Client: My target is a DUF427 domain-containing protein from Actinomycetes: MTAGHRITVEKGTEHVRVVHGDQVLADTDRPLVLRETGLPVRYYIPAEDVRLDLLTPSDTHTYCPFKGTASYWSLPDAADLVWAYPDPKPEVAEIKDHLCFYEVEITD

The starting design is an 87-residue minibinder: DEEIEKLLKILEKIFKKVIKIARKELKDKMKKNPYLKKKFEKLEENAEEILEKAVEEGDYDLLNMLFKAYEKDDKEAILEFIFWLLH

Folding the sequences together gives this model.
């Protein structure tokens, strides 16, 4: 086994909430916690707990060699503020159907 | 030790150059996305710590991608590396 960039995904116990201005965009008790070597923790939120009805799909796509191709969603005052990996690489398959925001609130 | 510290200083210089190019390329995106701007600024602040951890933990994938971004002098490779760190 070669040393390399490590990613783990675990079910979190935190309550996670995302607020933009006065609008709650996401609220979940079922976050996934993604940890990467040397990088800050990321909370992936089940799509059913995200207000996708308030978000506009973006044409932006970016590639991560470890997670796959990211798709993005926008608000008028925050372009590409949320992303997801609709077809994630096998090592992080669990994040399928989850979205990730730059900032979250941990309430409990 | 002294040799590891010299390596880290070289890597820091390379990383700072890559970050500077990325800042220019992402200026318009950061204007439209305050969250990206804030996260990018934190990346700039934490660059030394990220490299130290990569060396300590043997994260050769991170180091290889940094060198590829630097060697190619290719804005696309630089942005791929930076977006990986941010997303």
């Amino acid at each position: 086994m070669t040393a390399g960039h490590r990613i783990t995904v675990e079910k979190g116990t935190e309550h996670v909430r995302v607020v933009h201005g006065d609008q709650v965009l996401a609220d979940t008790d079922r976050p996934l916690v993604l940890r990467e070597t040397g990088l800050p923790v990321r909370y992936y939120i089940p799509a059913e707990d995200v207000r996708l009805d308030l978000l506009t799909p973006s044409d932006t796509h970016t590639y991560c060699p470890f997670k796959g191709t990211a798709s993005y969603w926008s608000l008028p005052d925050a372009a590409d503020l949320v992303w997801a990996y609709p077809d994630p690489k096998p090592e992080v398959a669990e994040i399928k159907d989850h979205l990730c925001f730059y900032e979250v609130e941990i309430t409990d | 030790d002294e040799e590891i510290e010299k390596l880290l200083k070289i890597l820091e210089k390379i990383f700072k150059k890559v970050i500077k190019i990325a800042r220019k390329e992402l200026k318009d995106k950061m204007k439209k996305n305050p969250y990206l701007k804030k996260k990018f600024e934190k990346l700039e602040e934490n660059a030394e710590e990220i490299l130290e951890k990569a060396v300590e933990e043997g994260d050769y994938d991170l180091l290889n991608m940094l060198f590829k971004a630097y060697e190619k002098d290719d804005k696309e490779a630089i942005l791929e590396f930076i977006f990986w760190l941010l997303h």

How does it sit?

Consultant: All the structures and binding effects here are computed predictions, not laboratory measurements. The binder's K29 to K39 stretch lies against target A78 to L81, Y102 and E103, with binder Y35 also reaching target H20. Binder D59 and D61 hydrogen-bond to target H5. Near the binder's C-terminus, W84 rests on target H5, C64 and F66, while H87 meets target Y72, W83 and Y102. This design is our first template, meaning the best so far, on which each candidate is built.

Client: If K29->T went into the binder, would the complex be more or less stable?

Consultant: About equally stable, by prediction. K29, in helix 1, forms a salt bridge with target D80, whereas threonine finds no lasting partner. That bridge appears dispensable. The template stays.

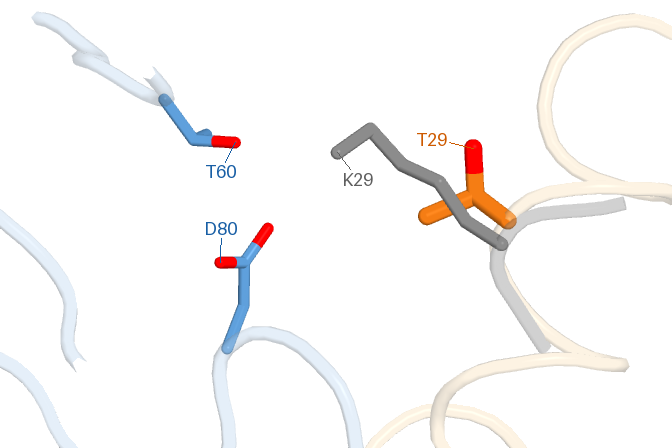
K29->T near target T60 and D80, with the old side chain gray, the new one orange and target residues blue. Here and below, any dashes link polar atoms that lie close in one sampled model; the text follows the consensus of the predictions, so the two can differ.

Client: Do L36->M, W84->S, L85->W and L86->D together tend to improve or spoil binding?

Consultant: They are predicted to spoil it badly, so none is kept. In helix 4, serine gives up tryptophan's packing against target H5, C64 and F66. Binder M36 only grazes target Y102, while W85 still lies on target L39. D86 gains a salt bridge with target R42, evidently too little compensation. Losing the aromatic ring is a plausible cause, but it isn't isolated.

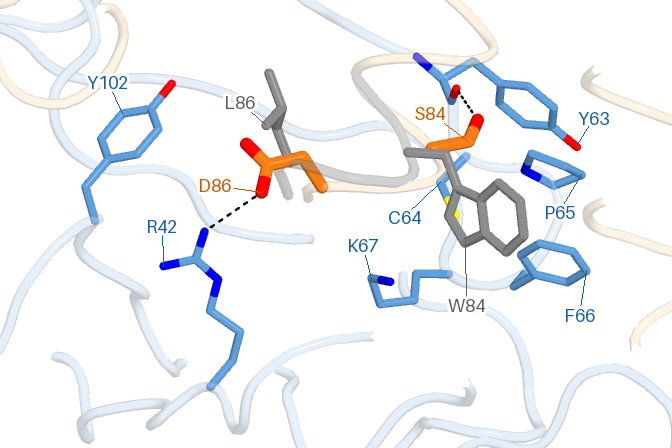
W84->S and L86->D with target R42, C64, P65 and F66.

Client: Predict the direction in which F83->N shifts affinity.

Consultant: Upward; predicted affinity rises, and N83 enters the template. Both side chains rest against target T62 from helix 4, so the contacts don't explain the gain. Perhaps a small polar amide suits that threonine's surroundings better than a bulky ring.

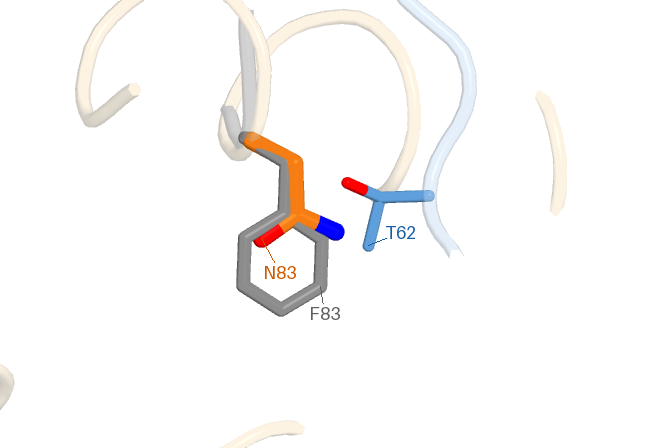
F83->N beside target T62.

Client: True or false: L86->I would cost the binder some binding.

Consultant: False; modelled binding is retained. The backbone hydrogen bond to target R42 survives the change of side chain. Isoleucine adds contact with target Y102, and binder E57 pairs with target R6, without a net benefit. The template keeps leucine.

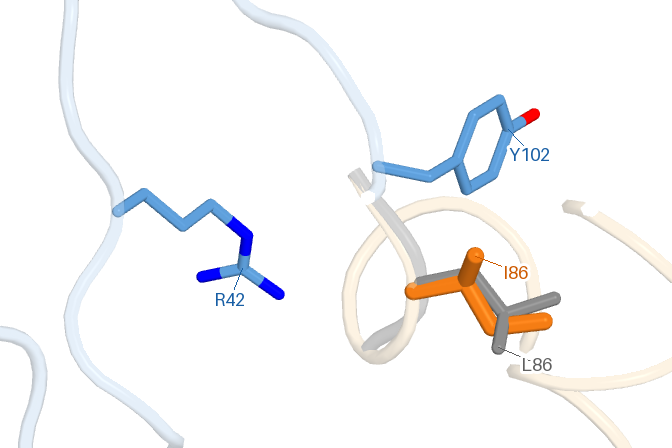
L86->I with target R42 and Y102.

Client: If K39->W, K53->T, E57->T and H87->Q were the only differences from the template, would binding remain the same?

Consultant: No, it is expected to decrease sharply, and the template stands. Along helix 2, W39 covers target P40, R42 and Y102, and T53 touches target T37 and G38, but T57 hardly reaches the surface. Terminal Q87 makes hydrogen bonds yet lacks histidine's packing against target Y72 and Y102. Binder D59 and D61 also lose their bonds to the target H5 backbone, so the damage may be shared.

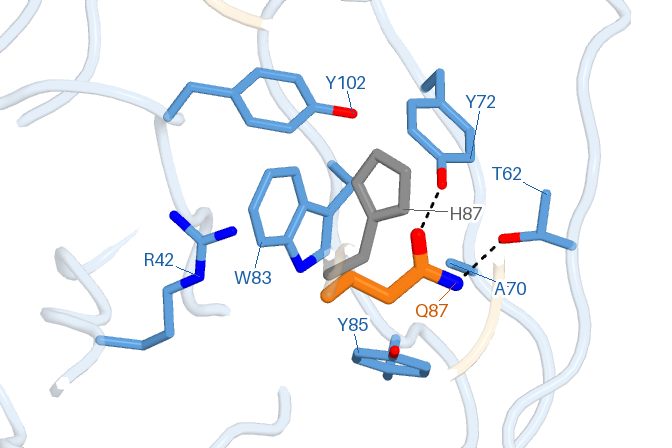
H87->Q among target T62, Y72, W83 and Y102.

Client: Does the candidate with K53->F, M65->S, N83->K and L86->D bind more tightly than the template?

Consultant: No, far less tightly in the prediction, so it is dropped. In the template these positions meet target G38, the P65 and F66 pair, T62 and R42, respectively. The candidate has no reliable placement on the target, so its contacts can't explain the loss.

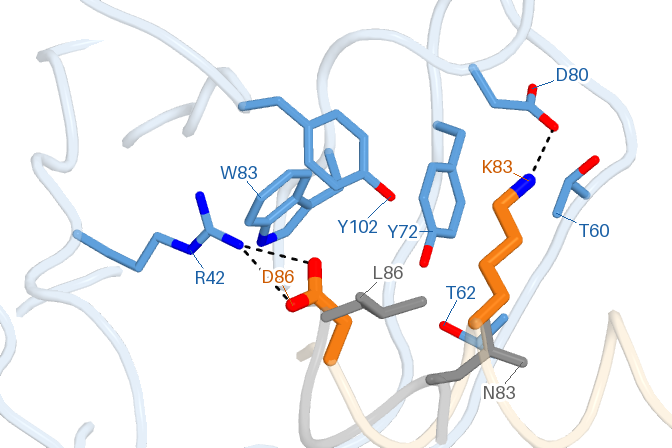
L86->D and N83->K with target R42, T62 and Y102.

Client: With Y35->H and D61->E, would the complex be more or less stable?

Consultant: Much less stable, as modelled, and the template is unchanged. Y35, in helix 2, hydrogen-bonds to target H20 and nestles among target A78, L81, Y102 and E103. The smaller histidine keeps only Y102. E61 preserves aspartate's contacts with target H5 and F66, although binder D59 loses its bond to the H5 backbone. The contacts cast more suspicion on position 35, without proving it.

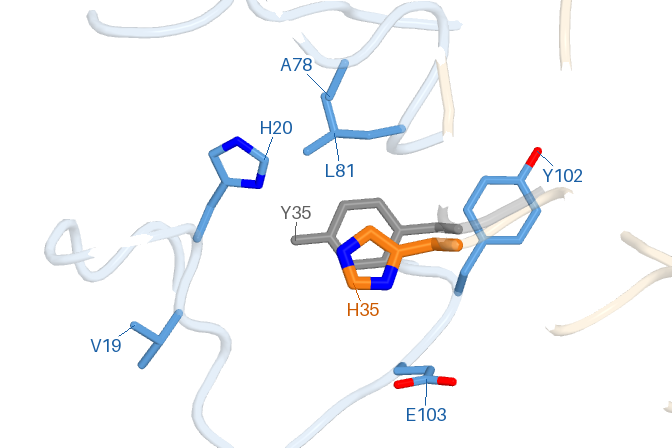
Y35->H with target H20, A78, L81, Y102 and E103.

Client: Would N33->V, K39->D, L86->Q and H87->W tend to improve or spoil binding?

Consultant: They spoil predicted binding severely, and none carries forward. Valine cannot reproduce the side-chain hydrogen bonds from loop residue N33 to the backbone of target A79 and D80, and tryptophan may crowd the site holding binder H87. That is only chemical inference, because no trustworthy arrangement of the complex emerges.

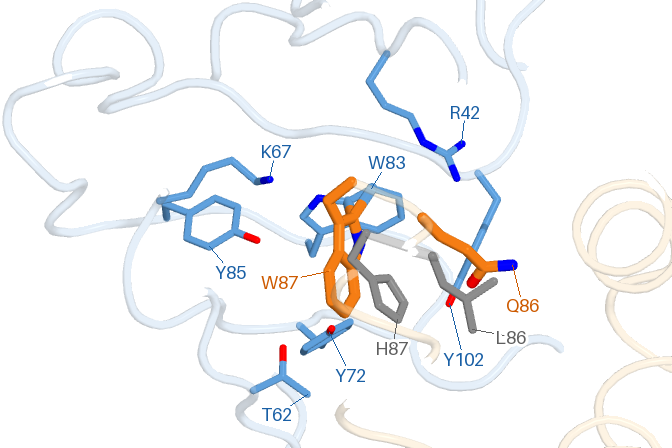
H87->W and L86->Q with target R42, Y72, W83 and Y102.

Client: Which way do K32->R, Y35->T, E57->K and L86->K shift affinity?

Consultant: Downward; computed affinity drops steeply, so the template holds. Where this candidate sits is uncertain. Threonine would remove the ring that lies between target H20 and Y102, and K86 could bring positive charge near target R42, but neither explanation can be singled out.

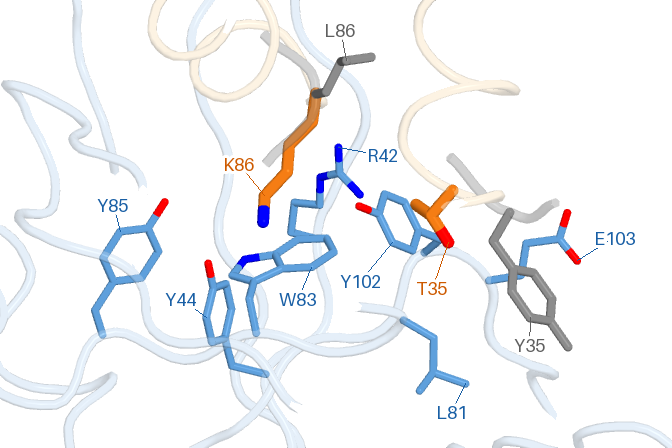
Y35->T and L86->K laid onto the template's pose, near target R42, L81 and Y102.

Client: True or false: G58->E with D61->E would cost some binding.

Consultant: False; predicted binding improves, and both join the template. E58, in a loop, merely brushes target A3 and G4. E61, in helix 3, keeps the bond to the target H5 backbone and the contact with target F66. Elsewhere, binder E57 gains a salt bridge with target R6 and binder W84 reaches target P65, while binder D59 and M65 lose some packing. The benefit may come from this resettling, and neither substitution can claim it alone.

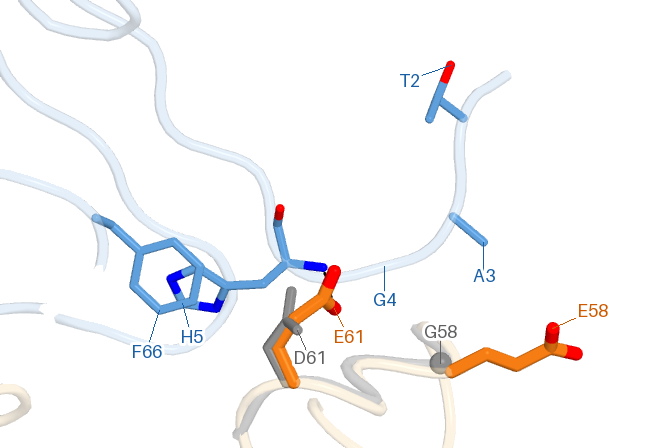
D61->E and G58->E with target A3, G4, H5 and F66.

Client: If only N33->T, Y35->L, E58->V and D59->E differed from the template, would binding remain the same?

Consultant: No, a large decrease is predicted, so they are set aside. They alter the partners of target A79 and D80, of target H20 and of target H5 all at once. Disturbing several hydrogen-bonding sites may be too much, though there is no dependable binding geometry to confirm it.

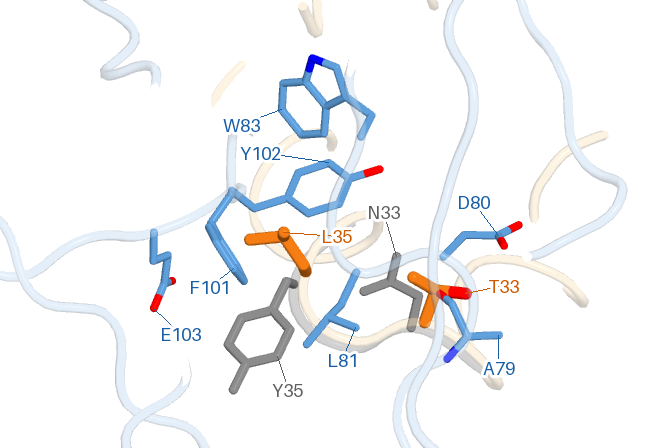
Y35->L and N33->T overlaid on the template's pose, near target A79, D80, L81 and Y102.

Client: Does the candidate carrying K32->I, L36->F, L86->Y and H87->N bind more tightly?

Consultant: No, it is modelled to bind much less tightly, and we keep the template. I32 and Y86 preserve backbone bonds to target A79 and R42, and F36 still touches target Y102. N87 finds hydrogen bonds but no longer packs against target Y72 and Y102, echoing glutamine there. Contacts with target D80, L81 and E103 also thin out, so the missing histidine ring may be only part of it.

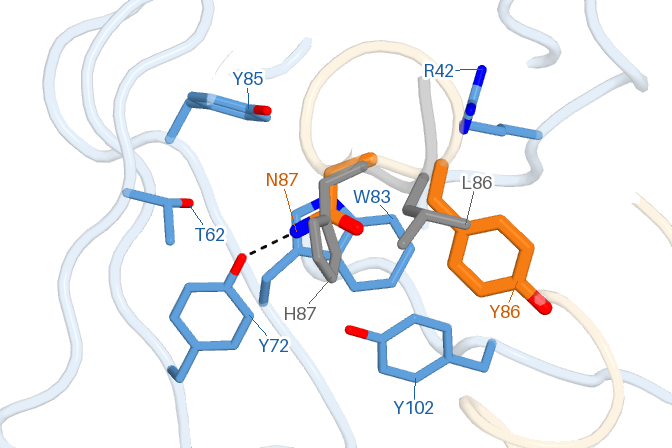
H87->N and L86->Y with target R42, Y72, W83 and Y102.

Client: If Y35->L went in alone, would the complex be more or less stable?

Consultant: Less stable, by prediction, so tyrosine stays. Leucine still touches target Y102 and E103 but loses target A78 and L81 and the hydrogen bond to target H20. A new bond from binder K39 to the Y102 backbone doesn't make up for it. This isolated change suggests that the site rewards tyrosine's reach and hydroxyl beyond simple hydrophobicity.

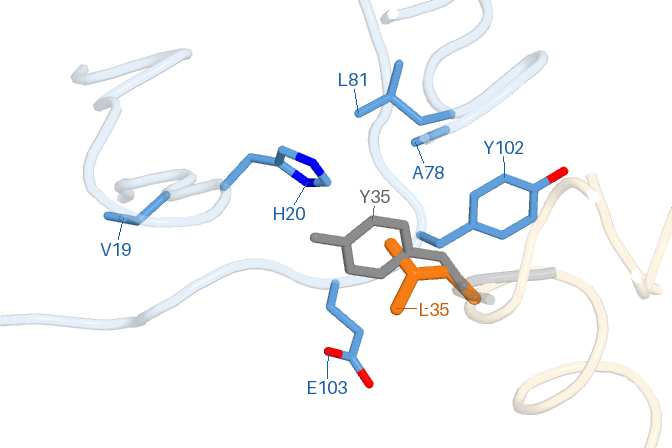
Y35->L with target H20, A78, L81, Y102 and E103.

Client: Do N83->Y and H87->D tend to improve or spoil binding?

Consultant: They are expected to spoil it greatly, and neither is adopted. Y83 stays against target T62 but restores a ring where phenylalanine fared worse than asparagine. D87 still hydrogen-bonds to target Y72 and Y102, yet loses the packing against them and the backbone bonds to target W83 and Y85. Binder L85 also loses its backbone bond to target R42. Both substitutions could contribute.

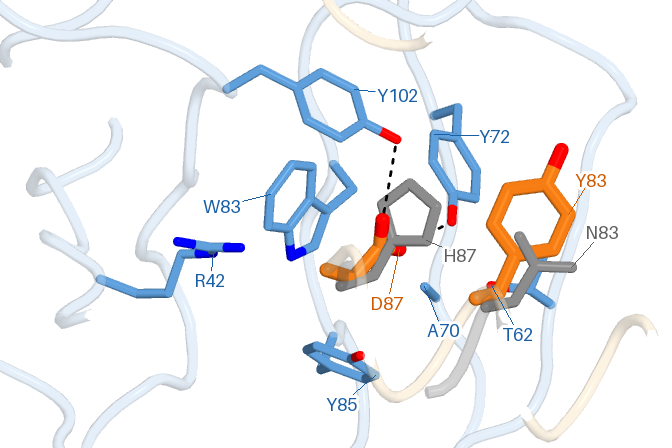
H87->D and N83->Y with target T62, Y72, W83, Y85 and Y102.

Client: Predict the direction in which L36->M alone shifts affinity.

Consultant: Neither direction; computed affinity is about unchanged, and so the template stays. Either side chain leans on target Y102 from helix 2, as suits hydrophobic residues of similar size. Methionine therefore probably wasn't the trouble in the earlier candidate containing it.

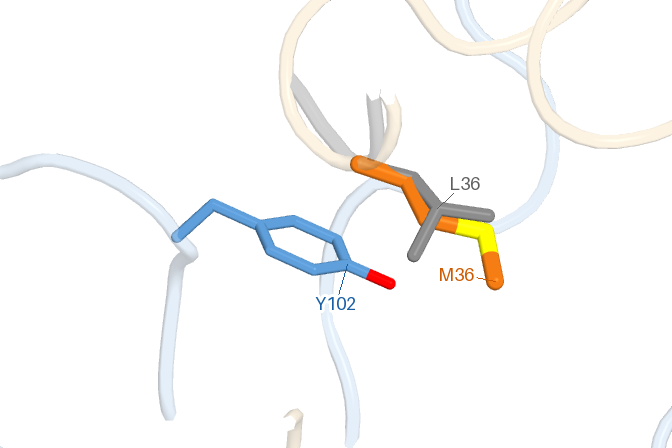
L36->M beside target Y102.

Client: True or false: L36->M, K38->R, L62->M and W84->F would cost some binding.

Consultant: False; the candidate gains predicted binding and becomes the template. M36 stays on target Y102, R38 keeps the salt bridge with target E103, and M62 has no persistent target contact. F84 gives up the hydrogen bond to target E36 and contact with target C64 and P65, but keeps target H5 and F66 and adds target L39. Binder D59 and M65 regain packing on target T37 and F66, respectively. The smaller ring may fit better, although its effect isn't isolated.

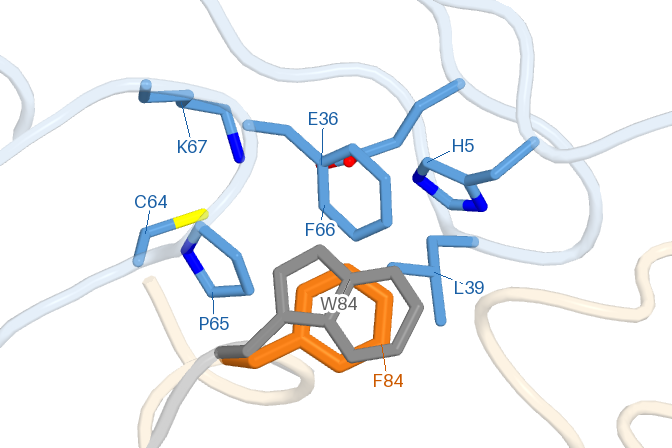
W84->F with target H5, E36, L39, C64, P65 and F66.

Client: Which design is best overall?

Consultant: That last one, which carries L36->M, K38->R, G58->E, D61->E, L62->M, F83->N and W84->F. It is predicted to bind far better than the start, with a confidently modelled interface: DEEIEKLLKILEKIFKKVIKIARKELKDKMKKNPYMKRKFEKLEENAEEILEKAVEEEDYEMLNMLFKAYEKDDKEAILEFINFLLH

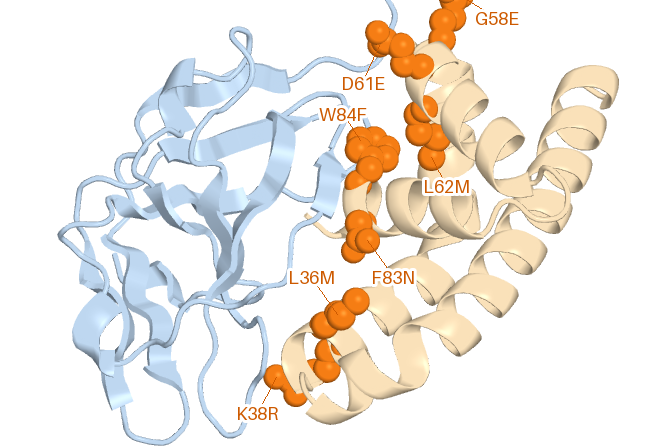
The final complex, with the target pale blue, the binder pale orange and side chains that differ from the start as orange spheres.

Client: What does this target want from a binder?

Consultant: The predictions favor tyrosine at binder position 35, reaching target H20 and L81, and asparagine over phenylalanine at 83, beside target T62. Single substitutions support both.

Less directly, they favor histidine at 87 among the target's aromatic rings, and an aromatic residue at 84, phenylalanine in the best design, against target H5 and F66. That design also keeps hydrogen-bonding side chains at 33, 59 and 61 facing the target's backbone, with binder R38 and E57 opposite the complementary charges of target E103 and R6.

Modelled binding tolerates threonine at 29, methionine at 36 and isoleucine at 86. It argues against shrinking Y35 and, from combined substitutions only, against replacing H87, putting serine at 84 or making 86 charged or polar. In these predictions, a new salt bridge or hydrogen bond does not rescue a candidate that loses its ring packing.